# Greasy Grooves and Arginines: Designing a Binder for a DUF6894 Protein

How do you grip a surface that is greasy in the middle and positively charged around it? That is the problem posed by this site on a DUF6894 family protein from the Rhizobium/Agrobacterium group. Valines, leucines and an isoleucine offer nonpolar surface, but several arginines sit among them, and a nearby loop carries an exposed tryptophan. A binder needs nonpolar side chains that cover the greasy parts, without burying charge or crowding the helices.

The binder is a 90-residue minibinder. All structures and binding outcomes described here come from a structure prediction model, not from laboratory measurement.

Target sequence: MPKFFFHLRDETFLEDPDGSELPDLAAALASAKEDVRSLISERVRSGRLVGPAIMFIADETGADLASVSFKEVLSESAPWICE

Starting binder sequence: SKKAKPLSPEAKEALIEFFEERREVIENYVNKAPEVSPEELVVLLHIAYGPPAIAYLKKRGVPYPDEESVKNMIGKILLPMVEEFRAKLQ

Computed backbone of the complex, before any changes:
Amino acid sequence: MPKFFFHLRDETFLEDPDGSELPDLAAALASAKEDVRSLISERVRSGRLVGPAIMFIADETGADLASVSFKEVLSESAPWICE
Amino acid sequence: SKKAKPLSPEAKEALIEFFEERREVIENYVNKAPEVSPEELVVLLHIAYGPPAIAYLKKRGVPYPDEESVKNMIGKILLPMVEEFRAKLQ
Repeated sequence: MPKFFFHLRDETFLEDPDGSELPDLAAALASAKEDVRSLISERVRSGRLVGPAIMFIADETGADLASVSFKEVLSESAPWICE
Repeated sequence: SKKAKPLSPEAKEALIEFFEERREVIENYVNKAPEVSPEELVVLLHIAYGPPAIAYLKKRGVPYPDEESVKNMIGKILLPMVEEFRAKLQ
């Protein structure tokens, strides 16, 4: 399976040292969204502001394949507030 | 249907109880985030407290039609609470 690396850019840049073996980019995107949701949850519950941030998905060569912003995840998490 | 369904009075009351127990923590967060809109605050609080609220219903054995309906009710509980706290910052 291909290996994907999930790097977080906020005020700093935190690199994923290990990566994860996932079937394809769609699976990597889903995993990144879950990771972003977890990060947001932890910051809110610890009383920390959720600033702008982007999670980048890279391959083993370091090439950027895709990204998931915190804003994207917030927008997707809002649809249940309808009637 | 994909629309949110009504919750029983018992489920609604349990959710209200859950968020009232956390009123102070939520108010403290709202006070730290004056530049964040009430709608975005509800989303953030949903991400943080939604799963524990659903777990609370399960632990209590309170039935609900689906998780989307619970999430919808959580939003209806949180928005007035956030708006109340935001108004105090004036």

In the starting model, the binder's second helix does most of the work. Its V43, L44, I47 and A48 face the target's nonpolar residues, including V44, V50 and L74, while Y49 lies against the target's R45. From the first helix, Y29 and K32 reach the target's loop around G47 and R48. From the third, K71 and N72 meet the target's W80. Each candidate below changes the parent sequence, meaning the best design so far.

## 1. H46W

Binder residue H46 is on the second helix, where its ring rests against the target's W80. The mutation swaps a modest, partly polar ring for the largest aromatic side chain.

In the computed complex, H46W renders the binder stickier toward the target, and it becomes the new parent. The contacts explain this only in part. W46 leaves W80 and makes just a light contact with the target's S77, while the side chain of binder K71 gains a hydrogen bond to the S77 backbone. The larger nonpolar surface of tryptophan may help, but that is an inference.

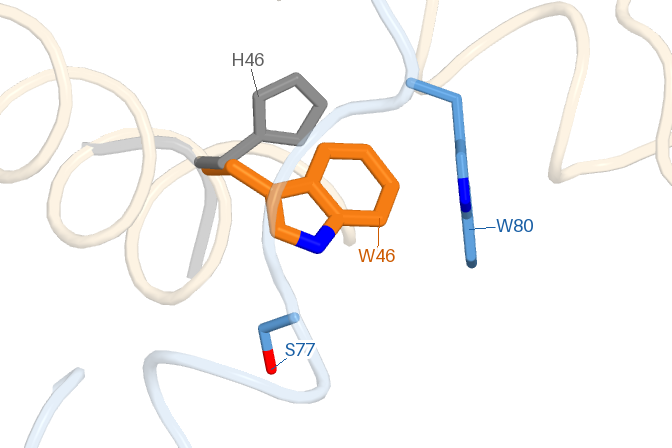
Close-up of H46W, with the old side chain in gray, the new one in orange and target residues S77 and W80 in blue. Here and below, any dashes link polar atoms that lie close in one sampled model; the description keeps to bonds found in a majority of the models.

## 2. L44I/I47F/A48G

These three mutations fall on the face of the second helix that meets the target. L44 covers the target's V44, V50 and L74. I47 sits among R37, I40, S41 and S77. A48 touches V44, and its backbone hydrogen-bonds to R45.

When L44I/I47F/A48G is introduced into the parent sequence, predicted binding holds steady, so the parent stays as it was. I44 keeps all three of the leucine's contacts. F47 adds the target's V73 and L74, and G48 keeps the backbone bond but loses V44. Elsewhere, K71 gives up its bond to S77. Gains and losses may simply offset each other, since all the new side chains remain nonpolar or small.

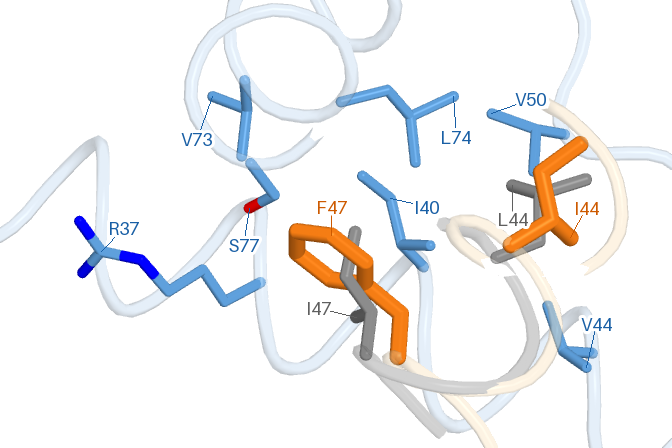
Close-up of L44I and I47F, with target residues R37, I40, V44, V50, V73, L74 and S77.

## 3. Y29G

Y29, on the first helix, lies against the target's V44, G47 and R48, and its side chain hydrogen-bonds to the backbone of R48. Glycine has no side chain to put there.

Taken on its own, Y29G appears to disfavor binding, and the predicted loss is large. The parent is kept. The model no longer places the binder reliably, so there are no new contacts to read. The likely reason is plain: the mutation removes both the aromatic surface and the group that made the hydrogen bond.

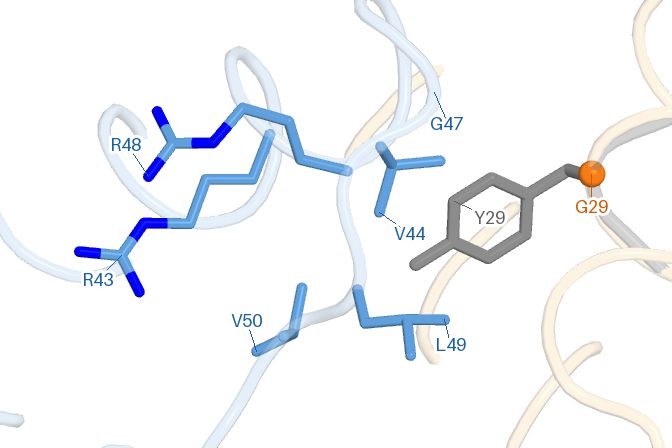
Close-up of Y29G laid onto the earlier design's pose, with target residues R43, V44, G47, R48, L49 and V50.

## 4. G75K

G75 is on the third helix, near the target's W80, but makes no lasting contact of its own. Lysine brings a long, positively charged chain that could reach across.

Carrying G75K, the binder is predicted to attach to the target less firmly, and the mutation is not carried forward. Yet K75 does reach: it lies against W80 and its side chain hydrogen-bonds to the W80 backbone. Binder residues V42 and V43 also gain contact with the target's I81. The contacts do not explain the decline, a reminder that more contacts need not mean a better predicted binder.

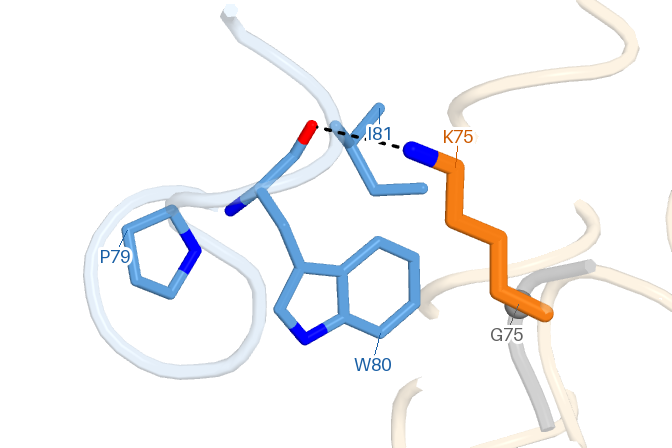
Close-up of G75K, with target residues P79, W80 and I81.

## 5. A48D

A48 is a small residue in the middle of the second helix. It touches the target's V44, and its backbone hydrogen-bonds to R45. Aspartate is larger and negatively charged, with an arginine close by.

In the computed complex, A48D renders the binder far less sticky toward the target, and the parent stands. The binding pose is no longer dependable. Placing a charge against nonpolar V44 is probably costly, and the nearby arginine does not appear to make up for it.

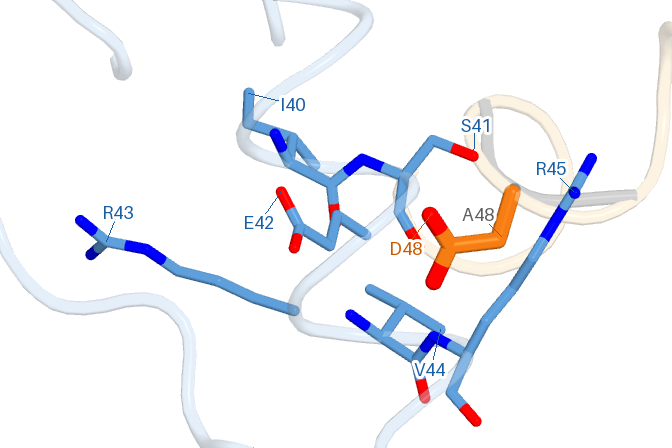
Close-up of A48D laid onto the earlier design's pose, with target residues I40, S41, E42, R43, V44 and R45.

## 6. E68Y/G75F/K76T

All three positions are on the third helix. E68 and G75 have no lasting contact with the target, while K76 lies along the target's I81.

When E68Y/G75F/K76T is introduced into the parent sequence, predicted binding holds steady, and the parent is unchanged. F75 now covers the target's A78 and W80, but T76 loses I81 and K71 loses W80. Y68 still meets nothing. One aromatic contact gained and two others lost would fit a neutral result, though the three mutations cannot be judged separately.

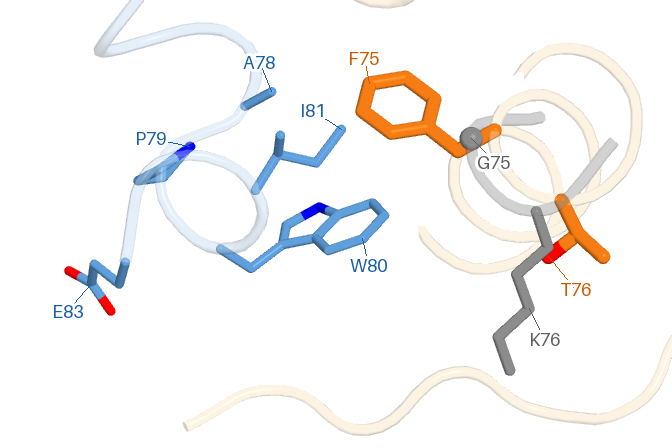
Close-up of G75F and K76T, with target residues A78, P79, W80, I81 and E83.

## 7. E40Y

E40 is on the second helix, where it rests against the target's L74. Tyrosine trades a negative charge for an aromatic ring beside that nonpolar leucine.

Taken on its own, E40Y appears to disfavor binding, so the glutamate is retained. Y40 still contacts L74, and binder V42 gains the target's I81. Nothing in these contacts accounts for the predicted decline.

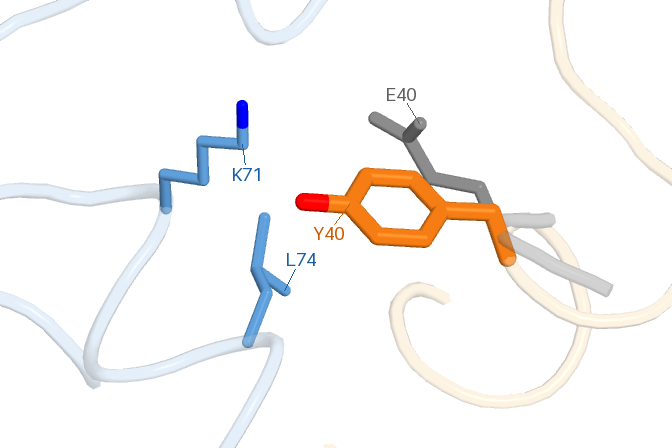
Close-up of E40Y, with target residues K71 and L74.

## 8. L44Y

L44 sits in the nonpolar heart of the interface, against the target's V44, V50 and L74. Tyrosine is larger and aromatic, and it adds a hydroxyl group.

Carrying L44Y, the binder is predicted to attach to the target more firmly, and the mutation joins the parent sequence. Y44 meets the same three target residues as the leucine did, while binder E40 loses its contact with L74. The list of neighbors therefore doesn't reveal the gain. A broader aromatic surface over the same patch is a reasonable inference.

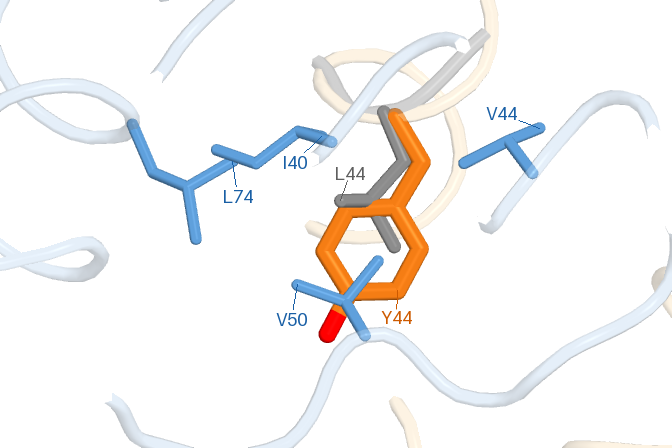
Close-up of L44Y, with target residues I40, V44, V50 and L74.

## 9. V43I/W46F/N72H

V43 touches the target's L74, S77 and A78. W46 now lies against S77 and P79, with a side-chain hydrogen bond to the S77 backbone. N72, on the third helix, hydrogen-bonds through its side chain to the backbone of W80.

In the computed complex, V43I/W46F/N72H renders the binder less sticky toward the target, and the parent is kept. I43 trades S77 for I81, while F46 and H72 both move onto W80. The hydrogen bonds from W46 and K71 to S77 disappear. Phenylalanine's side chain cannot form the hydrogen bond that tryptophan made, which may contribute, but this candidate alone cannot assign the blame.

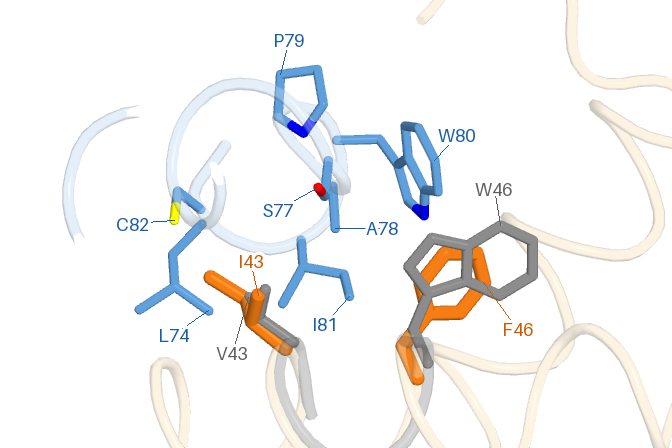
Close-up of V43I and W46F, with target residues L74, S77, A78, P79, W80, I81 and C82.

## 10. V43I

Here V43I is tested alone. The valine touches the target's L74, S77 and A78, and isoleucine is only slightly larger and just as nonpolar.

When V43I is introduced into the parent sequence, predicted binding holds steady, and the valine stays. I43 keeps all three contacts, and neighboring V42 picks up the target's P79. Such a conservative swap plausibly changes little.

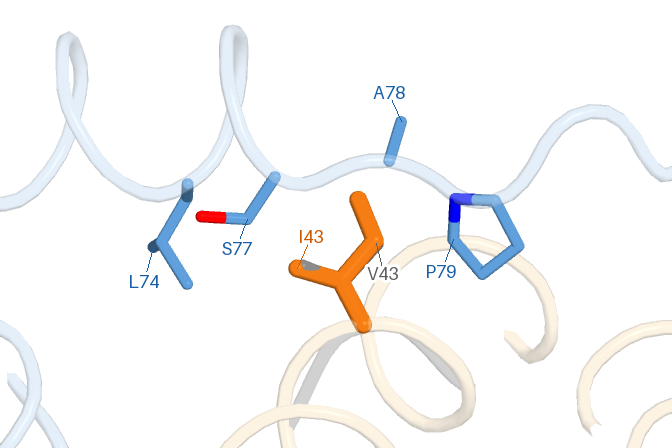
Close-up of V43I, with target residues L74, S77, A78 and P79.

## 11. Y44T/I47S/Y49K

Y44 covers the target's V44, V50 and L74. I47 sits among R37, I40, S41 and S77, and Y49 lies against R45. The replacements are two small polar residues and a positively charged one.

Taken together, Y44T/I47S/Y49K appears to disfavor binding strongly, and the parent stands. The model finds no trustworthy placement for the binder. The set strips nonpolar surface from the center and places lysine near an arginine of like charge. Either could hurt, and the candidate does not separate them.

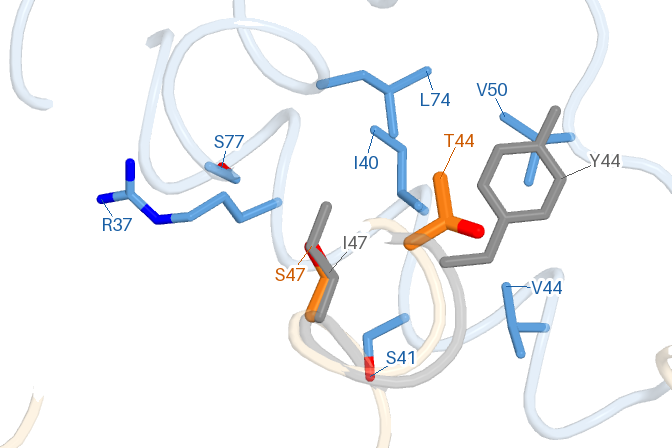
Close-up of Y44T and I47S laid onto the earlier design's pose, with target residues R37, I40, S41, V44, V50, L74 and S77.

## 12. N72H

N72H also returns by itself. The asparagine's side chain hydrogen-bonds to the backbone of the target's W80.

Carrying N72H, the binder is predicted to attach to the target with equal firmness, so the parent remains. H72 only grazes W80 and the hydrogen bond is gone, while V43 gains the target's P79. That bond seems dispensable here. With V43I and N72H each neutral alone, W46F or the combination becomes the likelier source of the ninth candidate's decline.

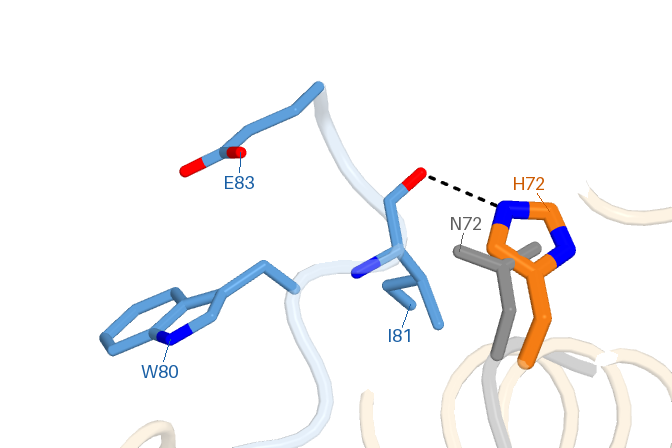
Close-up of N72H, with target residues W80, I81 and E83.

## 13. E40Q/Y49E/G75H

E40 lightly meets the target's L74, Y49 lies against R45, and G75 makes slight contact with P79 and I81. On paper, Y49E offers a negative charge to a positive arginine.

In the computed complex, E40Q/Y49E/G75H renders the binder far less sticky toward the target, and none of the three is adopted. No reliable pose survives, so the contacts cannot say which mutation matters. The attractive charge pairing at R45 evidently does not rescue the set.

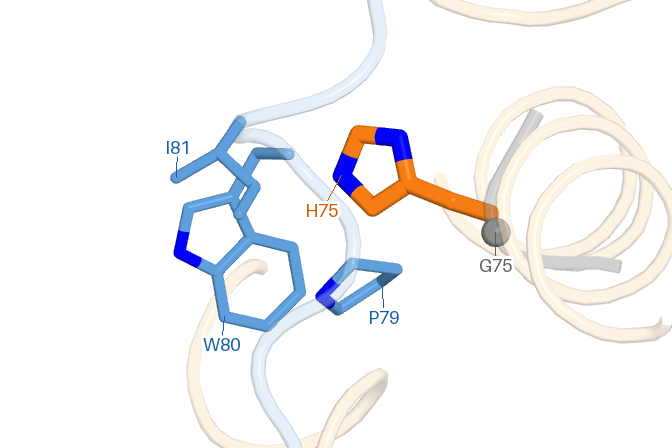
Close-up of G75H, with target residues P79, W80 and I81.

## 14. L45F/P52L/N72H

L45 only brushes the target's V44, and P52, further along the second helix, has no lasting contact. N72 has its side-chain bond to the W80 backbone.

When L45F/P52L/N72H is introduced into the parent sequence, predicted binding improves, and all three mutations are carried forward. F45 now sits firmly against V44, L52 lightly meets R45, and H72 grazes P79. Since N72H was neutral alone, the gain more likely involves L45F, P52L or the combination. Phenylalanine's larger nonpolar surface against V44 is a plausible contributor.

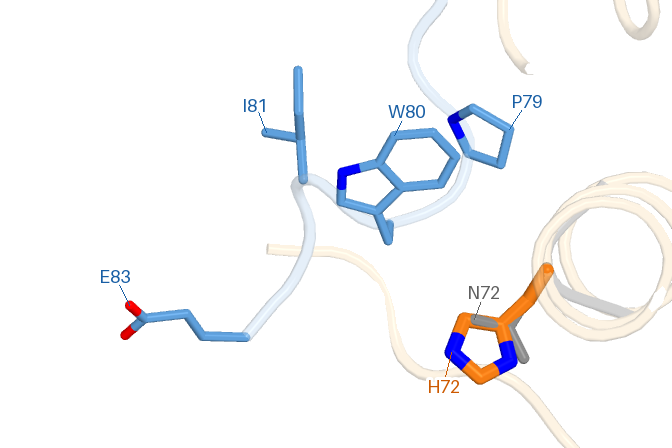
Close-up of N72H, with target residues P79, W80, I81 and E83.

## 15. K32M/F45M/I47K

K32, on the first helix, hydrogen-bonds through its side chain to the backbone of the target's G47. F45 covers V44, and I47 sits among R37, I40, S41 and S77.

Taken together, K32M/F45M/I47K appears to disfavor binding strongly, and the parent is kept. The predicted pose is lost. Methionine cannot replace lysine's hydrogen bond, and K47 would bring a positive charge close to R37. These are possible causes, not separable ones.

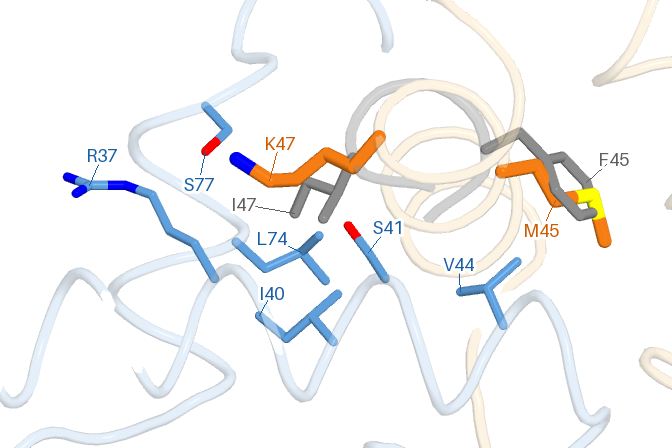
Close-up of F45M and I47K, with target residues R37, I40, S41, V44, L74 and S77.

## 16. E39D/Y44L/L52F

E39 rests against the target's W80, Y44 covers V44, V50 and L74, and L52 lightly meets R45. Y44L restores the starting residue at that position.

Carrying E39D/Y44L/L52F, the binder is predicted to attach to the target less firmly, and the parent stays. D39 shifts from W80 to C82, L44 keeps the same three neighbors, and F52 makes fuller contact with R45. W46 loses S77. The decline is consistent with the earlier gain from tyrosine at 44, but the other two mutations may share in it.

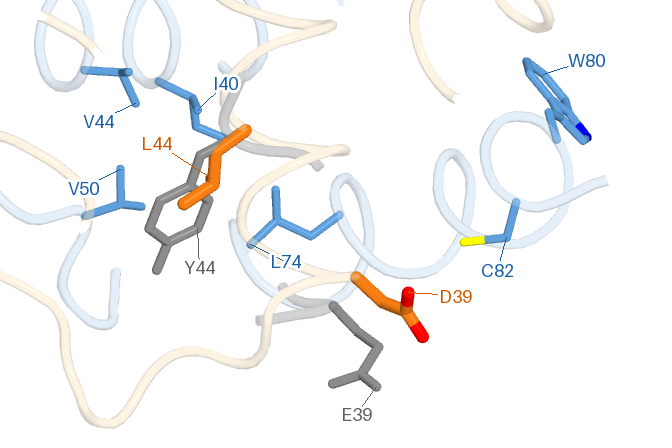
Close-up of E39D and Y44L, with target residues I40, V44, V50, L74, W80 and C82.

## 17. K2I/A48M/L52H

K2, in a loop near the binder's start, only grazes the target's C82. A48 touches V44 and hydrogen-bonds through its backbone to R45, and L52 lightly meets R45.

In the computed complex, K2I/A48M/L52H renders the binder far less sticky toward the target, and the parent stands. The pose is again unreliable. Methionine is much bulkier than alanine, so crowding at position 48 is a fair suspicion, though not an isolated cause.

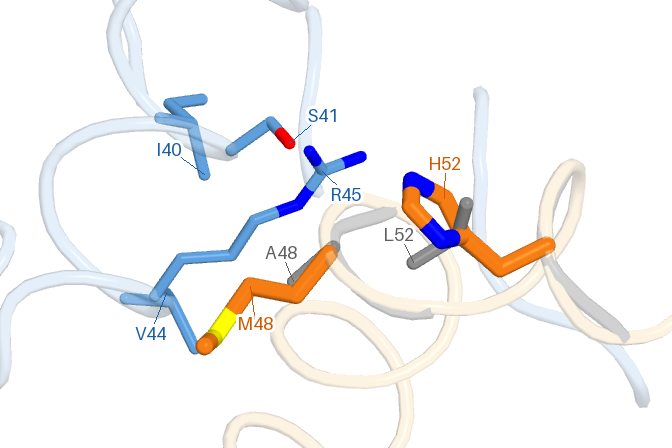
Close-up of A48M and L52H laid onto the earlier design's pose, with target residues I40, S41, V44 and R45.

## 18. F45Y

F45 lies against the target's V44. Tyrosine keeps the ring and adds a single hydroxyl group.

Taken on its own, F45Y appears to disfavor binding, so phenylalanine remains. Y45 still contacts V44, and L52 gains fuller contact with R45. The added polar group beside a nonpolar valine may carry a cost that those contacts do not show.

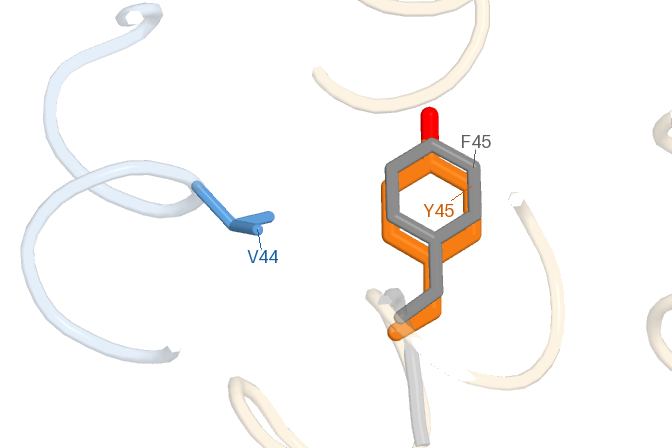
Close-up of F45Y, with target residue V44.

## The best design

The overall best is the parent that emerged from the fourteenth candidate. It carries L44Y, L45F, H46W, P52L and N72H, and is predicted to bind far better than the starting design.

Final binder sequence: SKKAKPLSPEAKEALIEFFEERREVIENYVNKAPEVSPEELVVYFWIAYGPLAIAYLKKRGVPYPDEESVKHMIGKILLPMVEEFRAKLQ

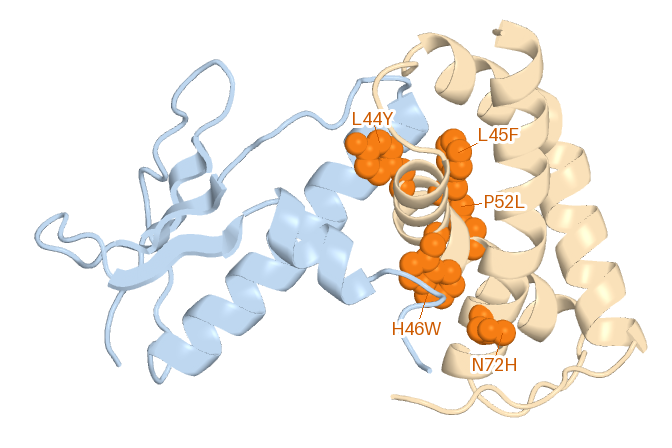
The whole final complex, with the target in pale blue, the binder in pale orange and the side chains that differ from the start as orange spheres.

## What this target wants from a binder

The predictions favor a second helix that presents a continuous, mostly nonpolar face. At binder position 44, tyrosine over the target's V44, V50 and L74 is the best residue tried. At 45, phenylalanine against V44 looks better than tyrosine, so a hydroxyl accepted at one position is not automatically welcome at the next. At 46, tryptophan improves on histidine, and phenylalanine is suspect. Position 43 accepts valine or isoleucine.

Position 47 calls for a nonpolar side chain among R37, I40, S41 and S77. Phenylalanine is tolerated there in a neutral set, while serine and lysine appear only in sets that fail badly. Position 48 should stay small: aspartate fails alone, methionine fails in company, and glycine passes in a neutral set. At 49, tyrosine against R45 is the safe choice, since lysine and glutamate both appear only in failing sets.

On the first helix, Y29 is essential in the predictions, and K32, with its bond to the G47 backbone, is worth keeping, although its replacement was never tested alone. The third helix is more forgiving at 72, where asparagine and histidine perform alike. Lysine at 75 is best avoided despite its extra contacts, and E40 is better left alone than changed to tyrosine.

Above all, the predictions favor nonpolar and aromatic surface at the center, small residues where the helices come close, and caution about adding charge. Counting contacts is not enough: several candidates here kept or gained them and were still predicted to bind less well.